# Minibinder mutations against a putative nucleic acid-binding protein

The target is a putative nucleic acid-binding protein from Bacteroidota.

Target sequence: MAGRYSLSRVNSISGRPVFFDANVLIYIFWPTGLYRWESNYSAVFGQLLRQSNELYVDFLVISEVINRIHRVEYEKYLAISGANKATLNYKAYRDSEEGERALADIYLIVETSILSCFTVVGKMFTEADILSFLKVEQLDIMDKAILSICQENSFVLCTNDRDYKSSDIDILTSNPAILNHA

Starting binder: SDEKRSYALRALFTFFARFLRDGGDVSDLNSDQYSEIFERLKRRAPDLSDEEVNRLIDFALDLLVEIQKRR

The two are predicted to dock like this:
Amino acid sequence: MAGRYSLSRVNSISGRPVFFDANVLIYIFWPTGLYRWESNYSAVFGQLLRQSNELYVDFLVISEVINRIHRVEYEKYLAISGANKATLNYKAYRDSEEGERALADIYLIVETSILSCFTVVGKMFTEADILSFLKVEQLDIMDKAILSICQENSFVLCTNDRDYKSSDIDILTSNPAILNHA
Amino acid sequence: SDEKRSYALRALFTFFARFLRDGGDVSDLNSDQYSEIFERLKRRAPDLSDEEVNRLIDFALDLLVEIQKRR
Repeated sequence: MAGRYSLSRVNSISGRPVFFDANVLIYIFWPTGLYRWESNYSAVFGQLLRQSNELYVDFLVISEVINRIHRVEYEKYLAISGANKATLNYKAYRDSEEGERALADIYLIVETSILSCFTVVGKMFTEADILSFLKVEQLDIMDKAILSICQENSFVLCTNDRDYKSSDIDILTSNPAILNHA
Repeated sequence: SDEKRSYALRALFTFFARFLRDGGDVSDLNSDQYSEIFERLKRRAPDLSDEEVNRLIDFALDLLVEIQKRR
């Protein structure tokens, strides 16, 4: 039976390898302040480091972290500068001095703070794997890839995404929709 | 507020990322460097009390020590 671990139970998964999804990494390293649970994930991350749990990500997660944060910074820049999407689209922002500066800061966080303590796990996805993911359901194709990686490696998935609530993997989360799933 | 705390933490992680890239070691951080970080955070989040800012810096340093051990 797949386990569901609230963040207060992090010491009960000592010795388990833990895979982080992108939104949890963003909560930790690029918080918005909009969600109370962001600080709870930062505390759990610190505890996992102190417990010496092995921590994992994959390329898909890293790519999503970078891209989502850069889009957040683009939206903030539009609001602060008074520009709008008609005069400065995302591609133009990416190529601008401000967009490049933001991206350099994001890359630096990934290099110094994420990749220094996370191991990058790889998976070769076959045509058969991809075909099995092509069913319209609540899990999207990226979530299915992450689920596949976690199942193959017996990882505990650290996520706040309720779309995983019925998934057959162990989950470390603050999300009551996952914790209380019957 | 939680938004101001999160903004301050984000600034701290960016600052420390540059510190590590430049060959910095958390164990070598002196009181002048700490004061500079403190003043930078007070400018970015002026509504936070001195005690809250110190707690945020200490929390970030505790994490950075653990991150640094894994490098």

All structures and binding effects described here are computed predictions, not measurements.

## The two ends of the binder

Trial 1 mutates binder Ile67 to Val, which is predicted to weaken binding. From helix 3, Ile67 rests against target Phe45, Ser113 and Cys117. The shorter valine cannot be placed reliably, so the cause is uncertain. The starting design remains the running best.

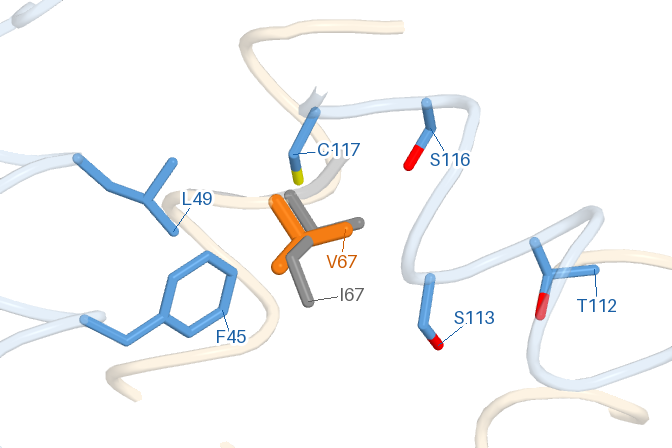
Ile67 to Val near target Phe45, Ser113 and Cys117, with the old side chain gray, the new orange and target residues blue. Dashes in these pictures mark polar contacts in a single prediction; the text follows the consensus of the predictions, so the two can differ.

Trial 2 changes binder Ser6 to Ala and comes out ahead in the prediction. This helix 1 position keeps target Pro31 and adds Thr32, suggesting that a methyl suits this loop better than a hydroxyl, although contacts also shift elsewhere. Ala6 is carried forward.

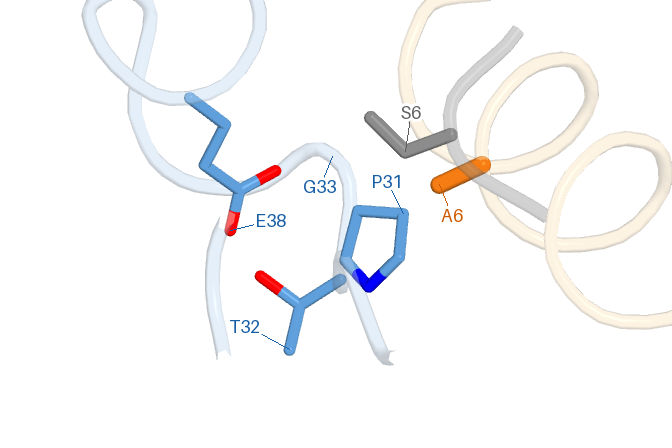
Ser6 to Ala beside target Pro31 and Thr32.

In trial 3, binder Glu3 to Phe leaves predicted binding about the same. Either side chain touches target Leu34 from helix 1, and the ring finds no additional partner. Glu3 stays.

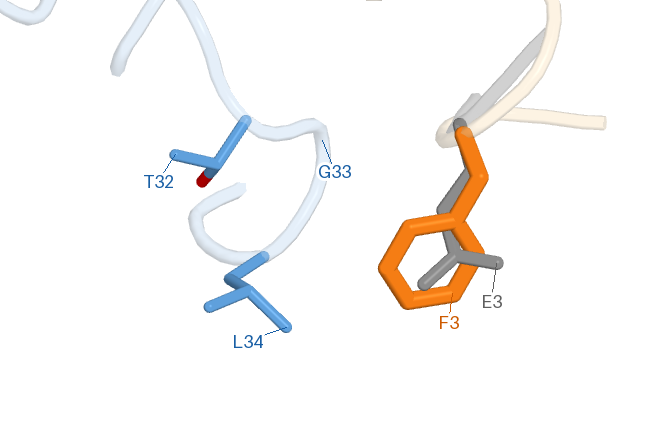
Glu3 to Phe near target Gly33 and Leu34.

Trial 4, binder Ala6 to Asn, is predicted to weaken binding greatly. Asparagine hydrogen-bonds to target Glu38 but loses Thr32, while nearby binder residues lose contact with target Pro31, Gly33 and Leu34. The larger, polar group probably disrupts a close fit, and Ala6 is retained.

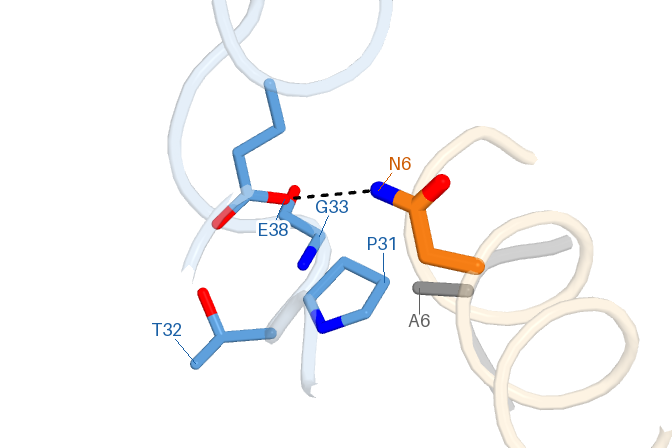
Ala6 to Asn with target Pro31, Thr32 and Glu38.

Trial 5 pairs binder Glu3 to Val with Arg70 to Tyr, and the result is expected to be a stronger binder. Val3 only grazes the target loop. On helix 3, Tyr70 preserves arginine's packing against target Leu49 and Cys117 and its hydrogen bond to the Leu49 backbone, dropping those to Leu48 and Asn53. Binder Arg10 also gains a salt bridge to target Glu73. A ring may suit the nonpolar patch, but neither mutation is tested alone. Both join the running best.

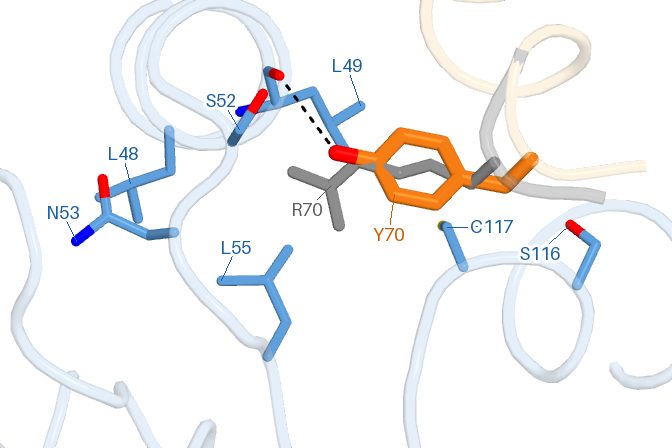
Arg70 to Tyr near target Leu49, Asn53 and Cys117.

## The binder's helices and the loop after helix 1

In trial 6, binder Thr14 to Ile is predicted to strengthen binding and is kept. Threonine touches target Asp105 from helix 1; isoleucine also reaches Trp30. Covering that aromatic side chain with a larger hydrocarbon group plausibly explains the gain.

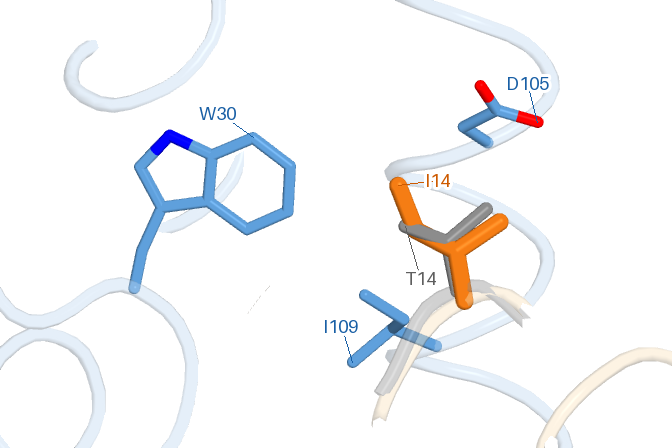
Thr14 to Ile among target Trp30, Asp105 and Ile109.

Trial 7 takes binder Val26 to Ala and comes out about level in the prediction. This loop position has no consistent target partner with either residue, and contacts lost at binder Ile67 and Tyr70 carry no evident cost. Val26 stays.

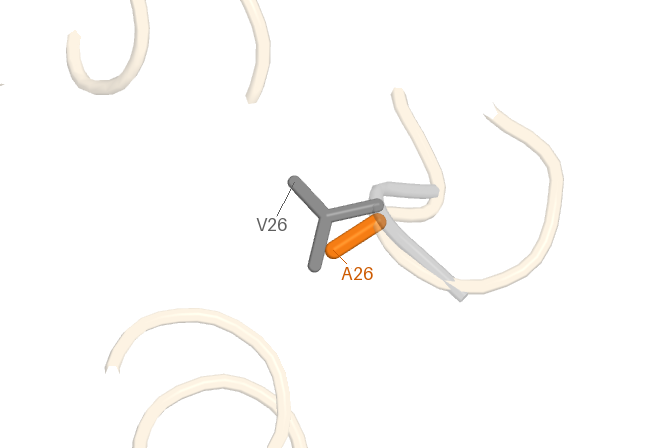
Val26 to Ala, with no target residue close enough to draw.

Trial 8 combines binder Ala6 to Val, Phe59 to Ser, Tyr70 to Phe and Arg71 to Gln, and falls far behind in the prediction. Val6 trades target Pro31 for Gly33, and Ser59 touches Trp37 instead of Ser42. Phe70, lacking a hydroxyl, loses the hydrogen bond to the target Leu49 backbone, while Gln71 gains bonds to target Thr112 and Ser116. Crowding at position 6 or the missing hydroxyl could be responsible, but the effects are not separated. None is kept.

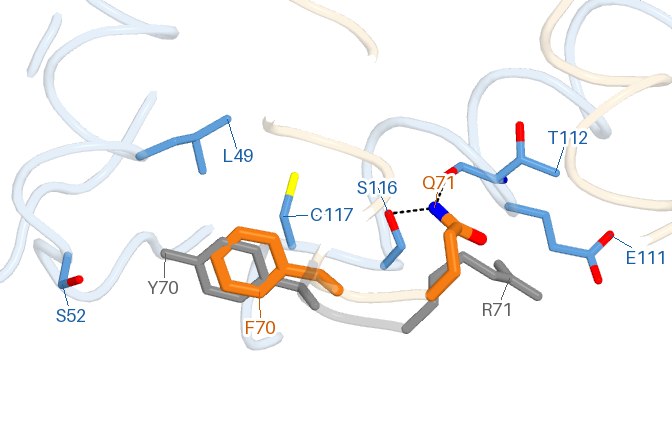
Tyr70 to Phe and Arg71 to Gln near target Leu49, Thr112 and Ser116.

Trial 9 combines binder Arg10 to Ile, Arg21 to Lys, Phe59 to Glu and Ile67 to Val, and comes out ahead in the prediction. On helix 1, Ile10 gives up a backbone hydrogen bond but still covers target Trp30 and Pro31, without putting positive charge beside Lys76. Lys21 keeps target Leu108, adds Thr112 and forms a salt bridge with Glu111. Glu59 loses target Ser42, and Val67 loses Phe29 while retaining its other partners. Better charge matching may explain the gain. All four are carried forward, although Val67, unfavorable alone earlier, may contribute nothing.

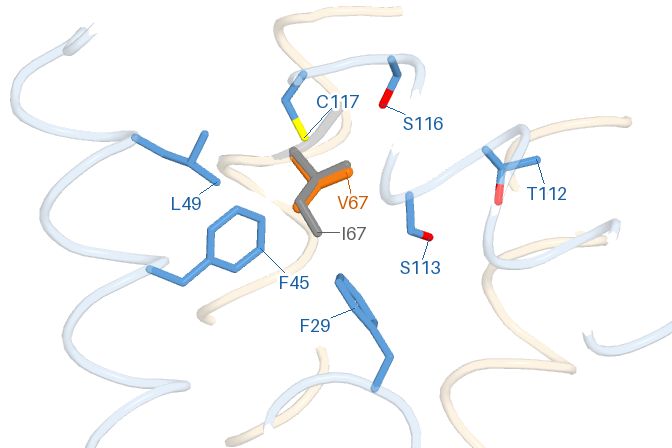
Ile67 to Val with target Phe29, Phe45, Ser113 and Cys117.

## The target's Trp30 loop and neighboring helices

Trial 10, binder Asp2 to Ala, makes no clear difference to predicted binding. Both residues lie against target Gly33, a contact that apparently needs no charge. Asp2 remains.

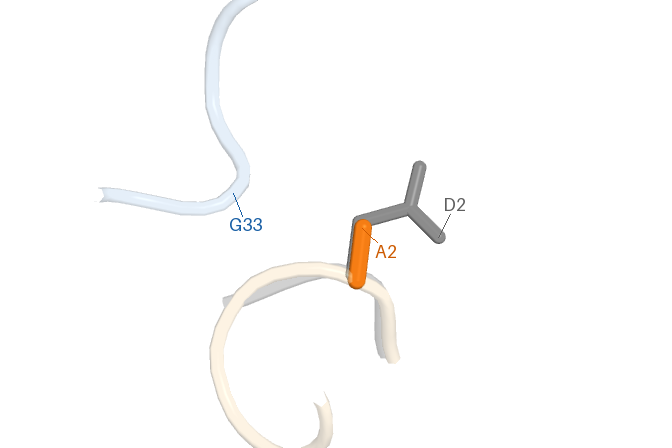
Asp2 to Ala beside target Gly33.

Trial 11 mutates binder Ile14 to Leu, Arg18 to Gln, Glu66 to Gln and Tyr70 to Asn, giving what is expected to be a much weaker binder. Leu14 and Gln66 keep the same partners, but Gln18 scarcely reaches target Leu108 and Asn70 loses the hydrogen bond to target Leu49. Gln66 also removes a negative charge beside target Arg50. Any of these losses might matter, and the running best is unchanged.

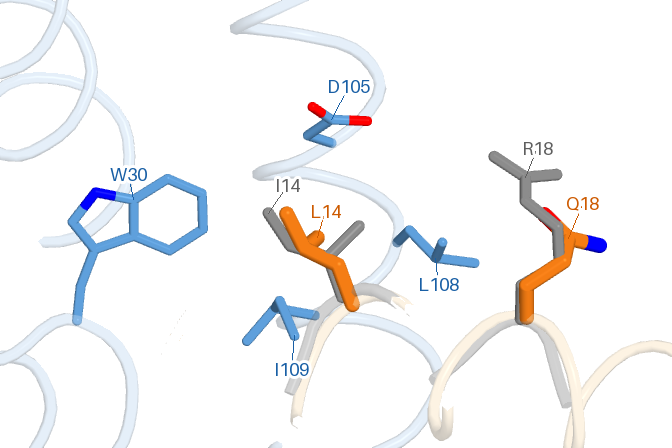
Ile14 to Leu and Arg18 to Gln near target Trp30, Asp105 and Leu108.

In trial 12, binder Ile10 to Lys with Leu64 to Gln is predicted to weaken binding. Lys10 still meets target Trp30 and Pro31 but returns positive charge near Lys76, probably causing repulsion. On helix 3, Gln64 loses leucine's marginal contact with target Ser113. Neither is adopted.

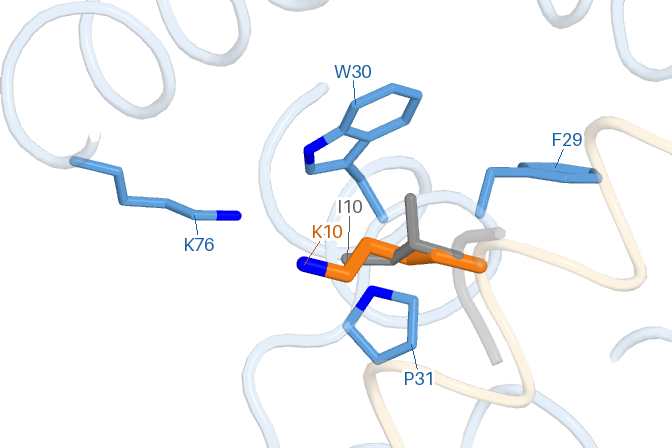
Ile10 to Lys beside target Trp30, Pro31 and Lys76.

Trial 13 changes binder Leu63 to Tyr and Glu66 to Lys, and comes out far behind in the prediction. On helix 3, Tyr63 leaves target Phe45 and hydrogen-bonds to the Ser42 backbone. Lys66 loses packing against target Leu49 and Arg50 and brings a like charge near that arginine. Lost nonpolar contact and repulsion are both plausible causes, and the pair is dropped.

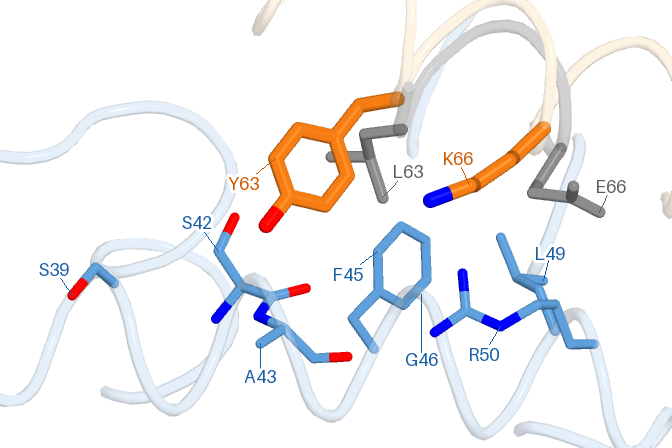
Leu63 to Tyr and Glu66 to Lys facing target Ser42, Phe45, Leu49 and Arg50.

Trial 14 tests binder Ile10 to Lys alone, which is predicted to weaken binding greatly. Lysine gains a salt bridge to target Glu73, apparently too little to offset losing Pro31 and approaching Lys76. The contacts do not explain why the setback is smaller alongside Gln64. Ile10 stays.

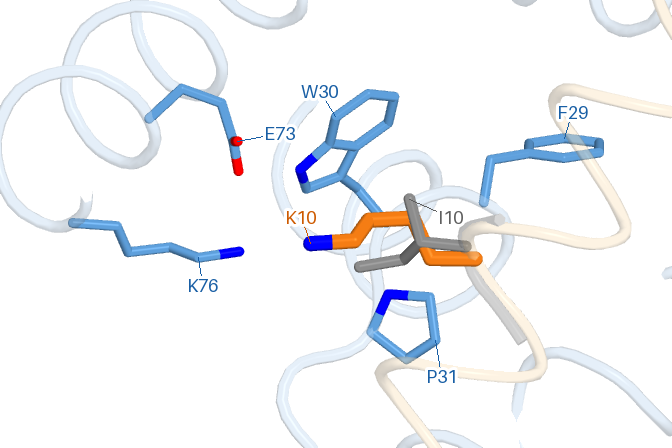
Ile10 to Lys with target Trp30, Pro31, Glu73 and Lys76.

With binder Phe13 to Tyr and Glu66 to Asn, the design in trial 15 is expected to be a much weaker binder. Tyr13 keeps target Phe29 but brings a hydroxyl to a nonpolar contact. The shorter, neutral Asn66 loses target Arg50, and binder Tyr70 loses its hydrogen bond. Either mutation could be responsible, and neither is kept.

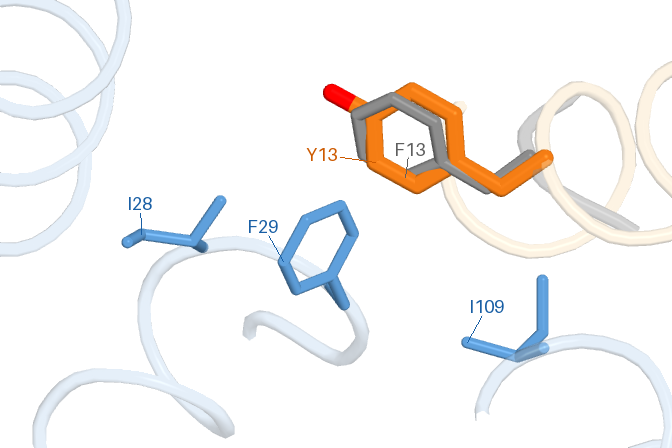
Phe13 to Tyr near target Ile28, Phe29 and Ile109.

## The interface as a whole

The overall best design comes from trial 9 and is expected to be a much stronger binder than the start, with a confidently modelled interface. Its new residues are Val3, Ala6, Ile10, Ile14, Lys21, Glu59, Val67 and Tyr70.

Final binder: SDVKRAYALIALFIFFARFLKDGGDVSDLNSDQYSEIFERLKRRAPDLSDEEVNRLIDEALDLLVEVQKYR

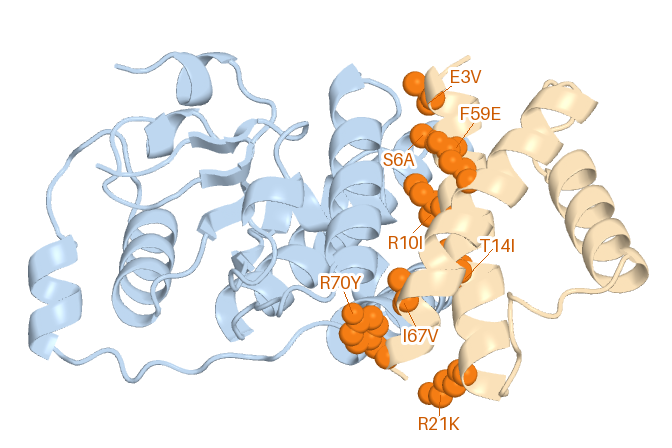
The final complex, with the target pale blue, the binder pale orange and mutated side chains as orange spheres.

On binder helix 1, the predictions favor small Ala6 against target Pro31 and Thr32, and nonpolar Ile10, Phe13 and Ile14 over target Phe29 to Pro31. Binder Ala17 and Lys21 cover target Leu108 and Thr112, with the lysine pairing with Glu111. On helix 3, they favor aliphatic Leu63 and Val67 against target Phe45, acidic Glu66 beside target Arg50, and Tyr70 for packing and hydrogen bonding at target Leu49.

Single mutations support the choices at binder positions 6, 10 and 14; the others rest on grouped mutations or modelled contacts. The predictions argue against larger residues at position 6, positive charge at position 10 and, less certainly, removing the acid at position 66 or the tyrosine at position 70.